# Substitutions in a nanobody against a Roseibium STAS domain-containing protein

The target was a STAS domain-containing protein from Roseibium: MNTDNIADEGSVFSLPEQCDLAAAALVHSTLVELLSGPVLEIDAGRVERCSTSVAQILLAASKEVDDQGGKMNVRNMTPAFLKCFEDLGLAQNVKIWE

The starting nanobody, numbered sequentially rather than by an antibody scheme, was: QVQLQESGGGLVQAGGSLRLSCTVSGRILSYHALGWFRQAAGKGREFVAAMRLINGNTYHTDSVKGRFTISKDSAKNTMYLQMNSLKPEDTAVYYCAHAEYFDPSTYEGLEINWGQGTQVTVSS

In silico complex, binder last:
């Protein structure tokens, strides 16, 4: 049962359905608020479109978390998410985040 | 789905105070933001204040800094806007809002849910 709670803690960051250029700044700004923790959990399960801009933000977040000795994980990668990274030559990065 | 219900609006004299409440129901995640926007007659909706839930950071538009304070009571699932030193130009319909994504540098959001609004009227 879901509970109503505006102070819900320890949640997975869910990528928006349209991870396009328009969403990139908002995704970036929100992720910056999360980078203070040791583990960054990302849910890509809603992604129907992924752009170069959002892919670059995820790469930067992964590096920042690694530099702090943490770990970034991405779960529920959709075909659209995977294709975006494959087209950019970044398939190895995707494997590391699994 | 997130639902928001505002209350506490009304008529108040210039220089007075008013506290708006927003009861929030539905699943909210720690990285989400809650906030307040307002819309004066004949104008667009403008940002007033917001709070990022994970760290409690608050953001206020310049015209309300020092006069308005956003806060929450997690036990009651309620967000508040304390409005002090009210001016006639604060007259507007005030909307409670929830955003899955929020950029505090531009005050823009994505995946926004809105309340129905509560009227605040400040008389001179």
């Amino acid at each position: 049962m879901n509970t109503d709670n505006i102070a819900d803690e320890g949640s997975v960051f869910s990528l928006p359905e349209q991870c396009d250029l328009a969403a990139a700044a908002l995704v970036h700004s929100t992720l910056v608020e999360l980078l203070s923790g040791p583990v960054l959990e990302i849910d890509a399960g809603r992604v129907e479109r992924c752009s170069t801009s959002v892919a670059q933000i995820l790469l930067a977040a992964s590096k920042e978390v690694d530099d702090q000795g943490g770990k970034m994980n991405v779960r529920n990668m959709t075909p659209a998410f995977l294709k975006c990274f494959e087209d950019l030559g970044l398939a190895q990065n995707v494997k590391i985040w699994e | 789905q997130v639902q928001l219900q505002e209350s506490g609006g009304g008529l108040v004299q210039a220089g007075g105070s008013l506290r708006l409440s927003c009861t929030v129901s539905g699943r909210i995640l720690s990285y989400h933001a809650l906030g307040w926007f307002r819309q004066a007659a004949g104008k667009g909706r403008e940002f007033v204040a917001a709070m990022r839930l994970i760290n409690g950071n608050t953001y206020h538009t310049d015209s309300v800094k020092g006069r308005f304070t956003i806060s929450k009571d997690s036990a009651k699932n309620t967000m508040y806007l304390q409005m002090n030193s009210l001016k006639p130009e604060d007259t507007a319909v005030y909307y409670c809002a929830h955003a899955e994504y929020f950029d505090p540098s531009t005050y823009e959001g994505l995946e926004i849910n809105w309340g129905q609004g509560t009227q605040v009227t400040v008389s001179s």

All structures and outcomes described here were computed, and none was tested experimentally.

## 1. Position 59

Histidine was put in place of CDR2 Tyr59, which hydrogen-bonded to target Glu33. In this variant, the predicted interaction was roughly preserved. His59 made no steady contact, suggesting that the bond was dispensable. The starting sequence remained the working design.

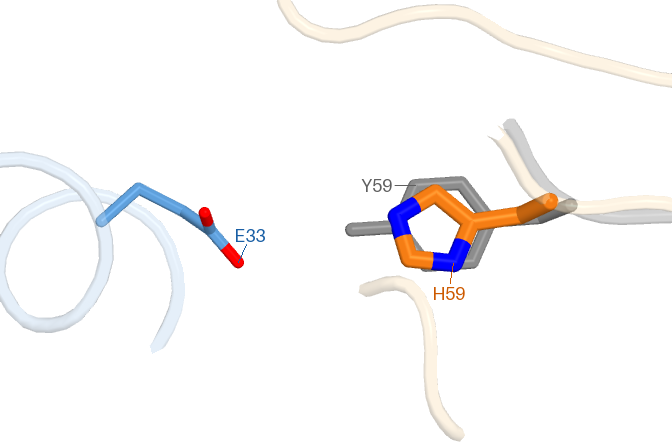
Histidine in place of Tyr59 near target Glu33, with the old side chain gray, the new one orange and target residues blue. In every panel, a dashed line is a polar contact in that particular model; some don't hold up in repeat predictions, and the text doesn't count them.

## 2. Positions 29 and 101

Arginine replaced CDR1 Leu29, which grazed target Val12, and glutamine replaced CDR3 Tyr101, which lay against target Phe13, Pro16, Leu26 and Thr30 and hydrogen-bonded to Arg46 and the Ser14 backbone. The pair greatly hurt predicted binding. No reliable complex emerged, plausibly because glutamine could not cover the ring's largely hydrophobic site.

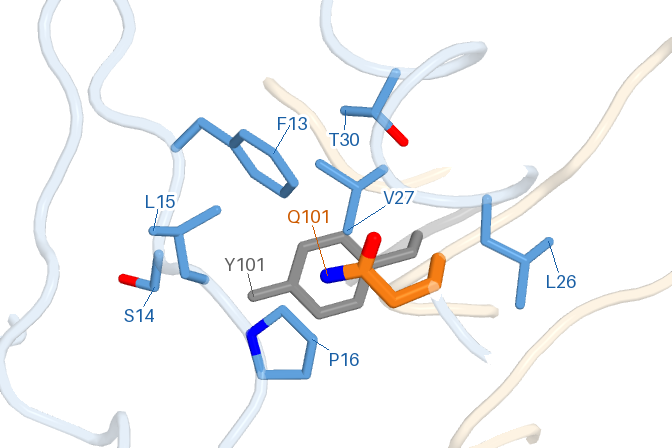
Glutamine in place of Tyr101, with target Phe13, Pro16 and Leu26.

## 3. Positions 29 and 102

Tyrosine replaced Leu29, beside target Val12, and leucine replaced Phe102, whose backbone hydrogen-bonded to target Thr30. The prediction was reduced binding. The nanobody could not be placed with confidence, leaving the cause unclear.

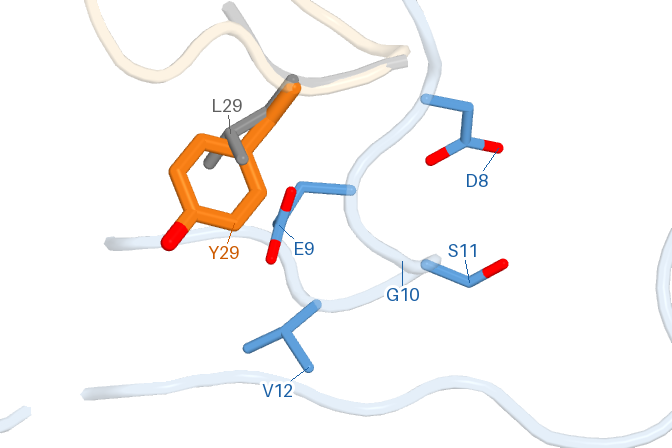
Tyrosine in place of Leu29, with target Asp8 through Val12.

## 4. Position 29

Arginine alone was put in place of Leu29, at the edge of target Val12. The modelled interaction was strengthened, and this variant became the working design. Arg29 lightly touched target Ile6, Glu9, Val12 and Ser14, and its charge may have suited this acidic loop. The result also implicated Gln101 in the loss at step 2.

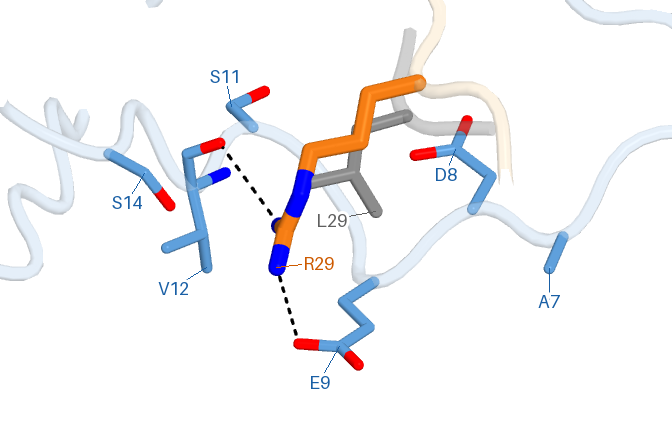
Arginine in place of Leu29, with target Asp8, Glu9 and Val12.

## 5. Position 101

Glutamate replaced Tyr101, whose ring lay among target Phe13, Pro16, Leu26 and Thr30. The substitution severely hurt computed binding. No dependable arrangement was found, consistent with the cost of putting a charge against nonpolar side chains.

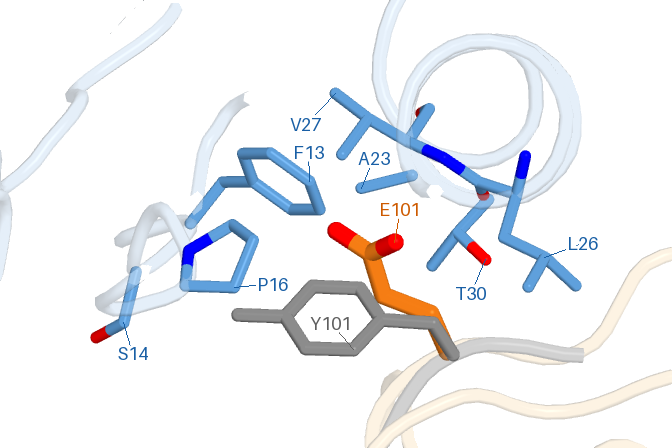
Glutamate in place of Tyr101, overlaid on the earlier pose with target Phe13, Pro16 and Leu26.

## 6. Positions 31 and 109

Arginines replaced Gly109, which skimmed target Leu26, and Tyr31, which rested on target Phe13, Thr30 and Leu34 and hydrogen-bonded to the Ser14 backbone. Binding was predicted to fall sharply. The complex was uncertain, and either arginine might have been ill suited to its hydrophobic neighbours.

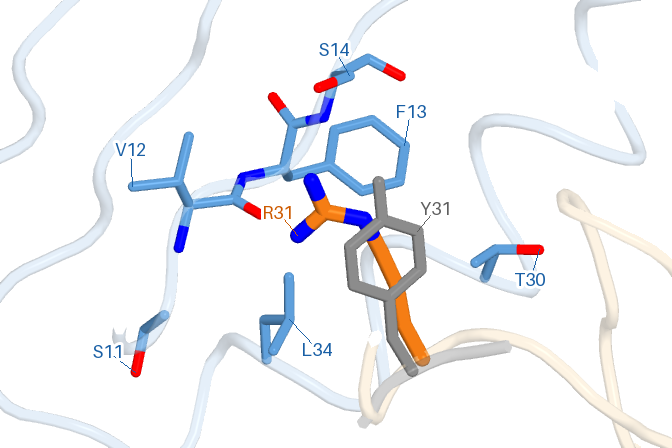
Arginine in place of Tyr31, overlaid on the earlier pose with target Phe13, Thr30 and Leu34.

## 7. Positions 52 and 101

Leucine replaced Arg52, the salt-bridge partner of target Glu33, and asparagine replaced Tyr101, beside target Phe13 and Pro16. In this variant, the predicted interaction was greatly weakened. No clear binding mode remained, and the lost charge pair, the lost ring or both could have been responsible.

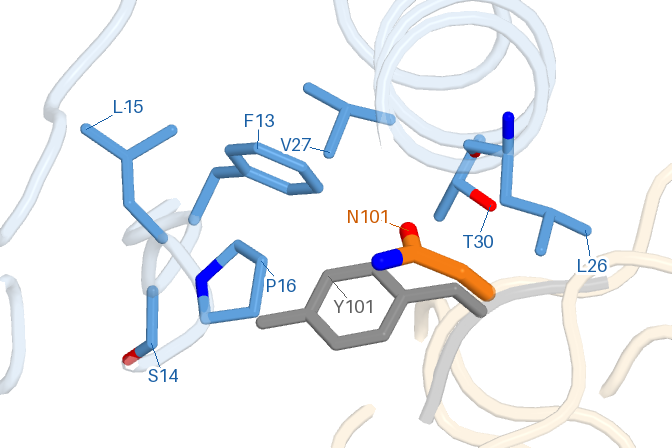
Asparagine in place of Tyr101, overlaid on the earlier pose with target Phe13, Pro16 and Leu26.

## 8. Position 109

Binding was evaluated for phenylalanine in place of Gly109, which only brushed target Leu26. The substitution badly hurt predicted binding. The nanobody had no reliable placement, perhaps because CDR3 needed glycine's small size or backbone freedom.

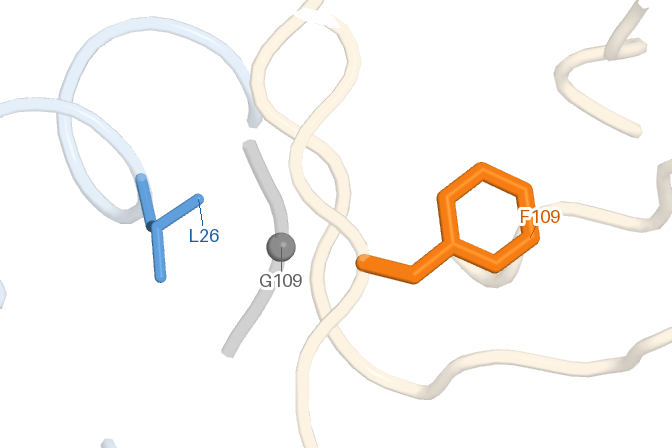
Phenylalanine in place of Gly109, with target Leu26.

## 9. Positions 101 and 109

Lysines replaced Tyr101, which spanned target Phe13, Pro16, Leu26 and Thr30, and Gly109, near Leu26. The prediction was much weaker binding. No convincing complex formed, as with the earlier single substitutions at either position.

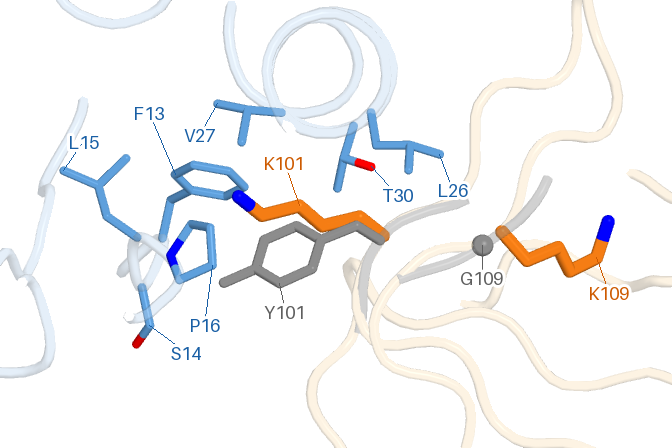
Lysines in place of Tyr101 and Gly109, overlaid on the earlier pose with target Phe13, Pro16 and Leu26.

## 10. Position 31

Threonine replaced Tyr31, which contacted target Phe13, Thr30, Leu34 and the Ser14 backbone. In this variant, the computed interaction was weakened. Thr31 lay against target Ser11, Val12, Phe13 and Leu34 and hydrogen-bonded to the Val12 backbone. Binder Tyr101 and Phe102 lost their contacts with target Thr30, suggesting that the shorter side chain shifted the interface.

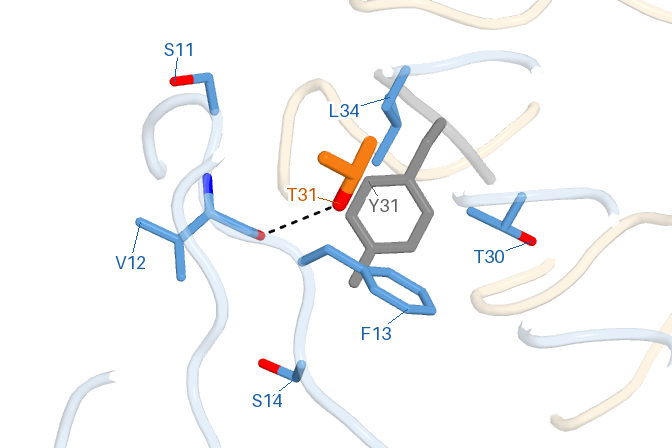
Threonine in place of Tyr31, with target Val12, Phe13 and Leu34.

## 11. Positions 27 and 53

Glutamine replaced Arg27, which grazed target Glu9, and proline replaced Leu53, which rested on target Ile6. The pair helped predicted binding and joined Arg29 in the working design. Pro53 still met target Ile6, while Gln27 lay against target Asn5, which gained hydrogen bonds to the backbones of binder Val24, Gly26 and Ile28. A closer hold on the target's N-terminal segment probably contributed, although neither substitution could be credited alone.

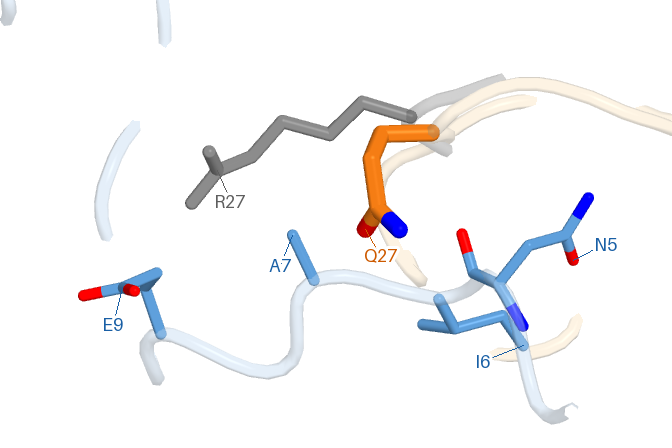
Glutamine in place of Arg27, with target Asn5, Ile6 and Glu9.

## 12. Positions 31 and 59

Histidine replaced Tyr31, which touched target Phe13, Ser14, Thr30 and Leu34, and aspartate replaced Tyr59, by then scarcely reaching target Glu33. Binding was predicted to drop steeply. His31 retained only the Phe13 and Leu34 contacts, and Asp59 had no steady partner. The missing Ser14 bond or repulsion from Glu33 may have mattered.

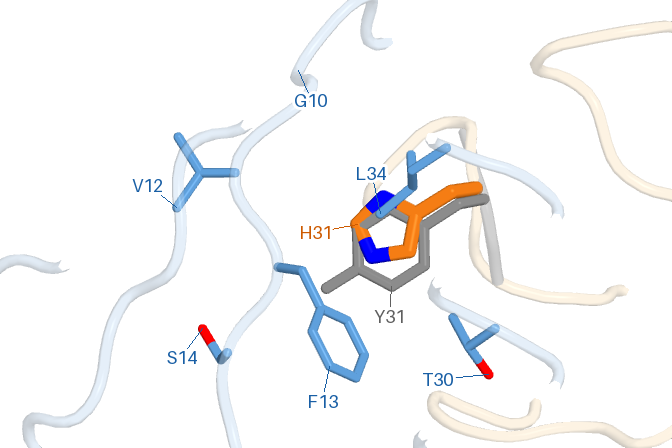
Histidine in place of Tyr31, with target Phe13, Ser14 and Leu34.

## 13. Positions 31 and 109

Arginine replaced Tyr31, on target Phe13, Thr30 and Leu34, and serine replaced Gly109, near target Leu26. The modelled interaction was greatly weakened. As in step 6, the complex was poorly defined and the two effects could not be separated.

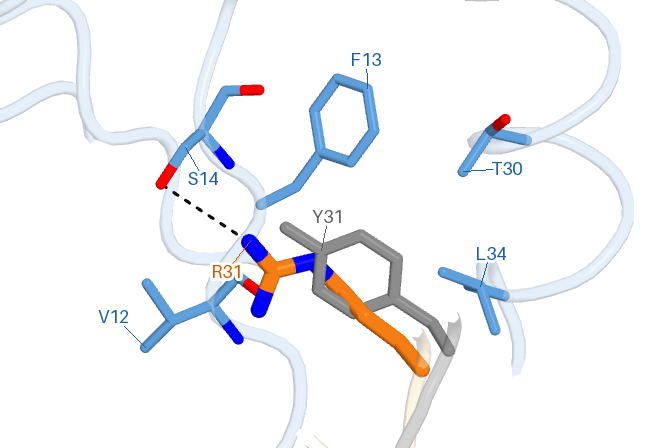
Arginine in place of Tyr31, with target Phe13, Thr30 and Leu34.

## 14. Position 31

Phenylalanine was put in place of Tyr31, which hydrogen-bonded to the target's Ser14 backbone. The substitution greatly hurt predicted binding. The ring still met target Phe13, Thr30 and Leu34, but the Ser14 bond vanished, as did the backbone pairing of binder Ile28 with target Ala7. The hydroxyl thus appeared to anchor CDR1, and threonine's alternative backbone bond might explain its milder loss.

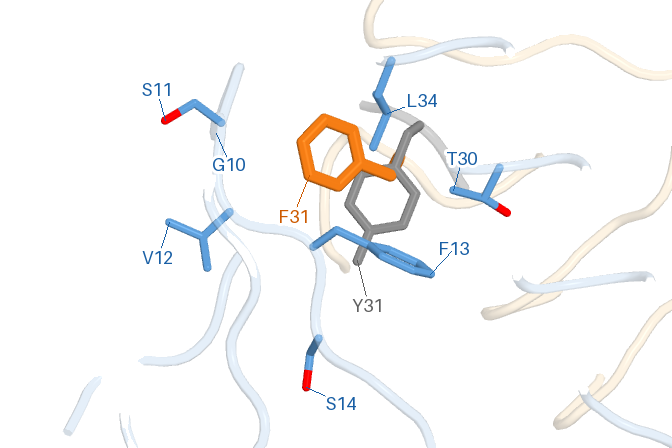
Phenylalanine in place of Tyr31, with target Phe13, Ser14 and Leu34.

## 15. Positions 27 and 100

Arginine returned in place of Gln27, which lay against target Asn5, and serine replaced Glu100, which formed a salt bridge with target Arg46. The prediction was enhanced binding, and the working design now carried Arg29, Pro53 and Ser100. Arg27 only brushed target Asn5 and Ala7, and Ser100 grazed Thr30, but binder Glu111 took over the bridge to Arg46. That pairing, or a more positive charge facing an acidic target, may have helped.

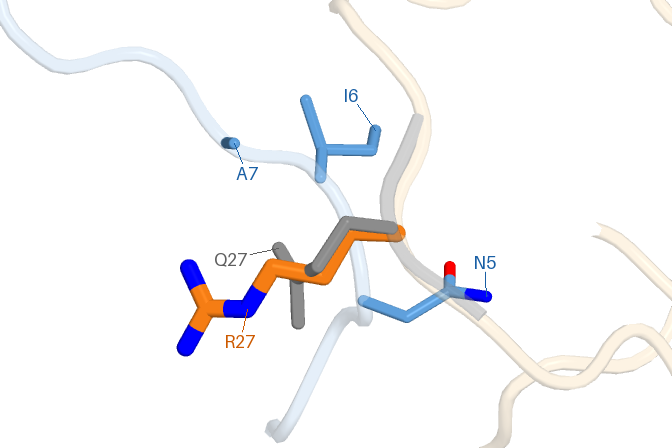
Arginine in place of Gln27, with target Asn5, Ile6 and Ala7.

## 16. Positions 29 and 111

Asparagine replaced Arg29, loosely touching target Ile6, Ala7, Glu9 and Val12, and glycine replaced Glu111, the partner of target Arg46. In this variant, the predicted interaction was severely weakened. No trustworthy complex emerged, possibly because neither position 100 nor 111 now offered Arg46 an acid, though losing Arg29 could also have contributed.

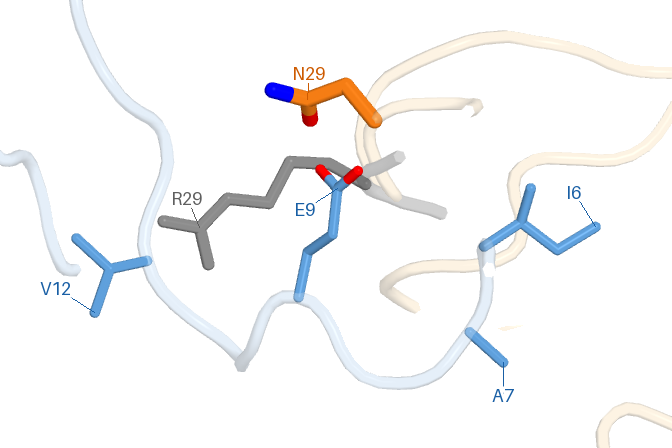
Asparagine in place of Arg29, with target Ile6, Glu9 and Val12.

## 17. Position 110

Binding was evaluated for threonine in place of Leu110, which rested on target Pro16. The substitution greatly hurt computed binding. Thr110 lost Pro16 and merely skimmed target Leu26, and binder Tyr101 left target Thr30. The larger, nonpolar leucine probably helped to seat CDR3.

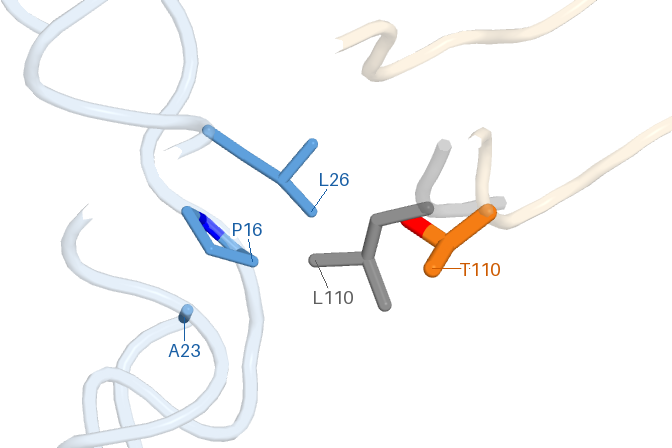
Threonine in place of Leu110, with target Pro16, Ala23 and Leu26.

## 18. Positions 30 and 31

Isoleucine replaced Ser30, which hydrogen-bonded to target Asp8, and tryptophan replaced Tyr31, bonded to the target's Ser14 backbone. Binding was predicted to be much reduced. Ile30 met target Asp8, Gly10 and Leu34, and Trp31 covered the tyrosine's site, but both hydrogen bonds disappeared. Added bulk apparently did not compensate.

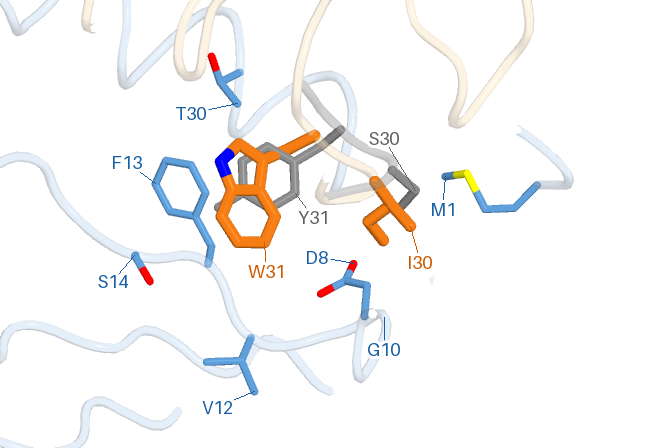
Isoleucine and tryptophan in place of Ser30 and Tyr31, with target Asp8, Phe13 and Ser14.

## 19. Positions 27 and 53

Threonine replaced Arg27, which brushed target Asn5 and Ala7, and methionine replaced Pro53, by then only grazing target Ile6. The modelled interaction was greatly weakened. Thr27 hardly reached Asn5, and although Met53 lay against Ile6, binder Ile28 lost its hold on Ile6 and Ala7. Methionine may have crowded that region, but its effect was not isolated.

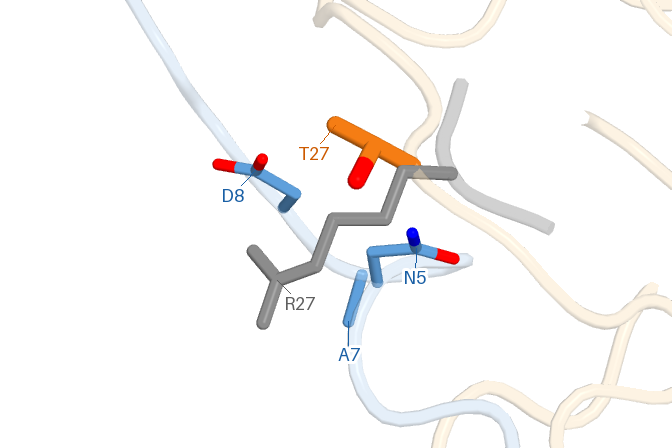
Threonine in place of Arg27, with target Asn5, Ala7 and Asp8.

## What the predictions favored

The best design came from step 15, with arginine in place of Leu29, proline in place of Leu53 and serine in place of Glu100. It was predicted to bind far better than the starting nanobody, with moderate confidence in its interface.

Its sequence was: QVQLQESGGGLVQAGGSLRLSCTVSGRIRSYHALGWFRQAAGKGREFVAAMRPINGNTYHTDSVKGRFTISKDSAKNTMYLQMNSLKPEDTAVYYCAHASYFDPSTYEGLEINWGQGTQVTVSS

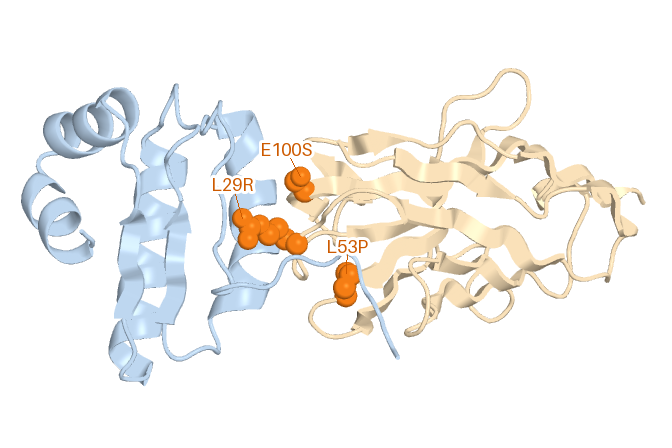
The whole final complex, with the target pale blue, the binder pale orange and side chains that differ from the start as orange spheres.

The predictions favored tyrosines at binder positions 31 and 101, each laying a ring on the hydrophobic surface around target Phe13 while hydrogen-bonding to the Ser14 backbone. They also favored leucine at 110 against target Pro16, glycine at 109 and arginine at 29 near the acidic loop. Around this core, the best design paired binder Arg52 with target Glu33, binder Glu111 with target Arg46, and the Ile28 backbone with target Asn5 and Ala7, although these contacts were not tested in isolation.

The substitutions to avoid, by the same predictions, were charged or amide side chains at 101, bulk at 109, a small polar residue at 110 and every tested replacement of Tyr31, including phenylalanine.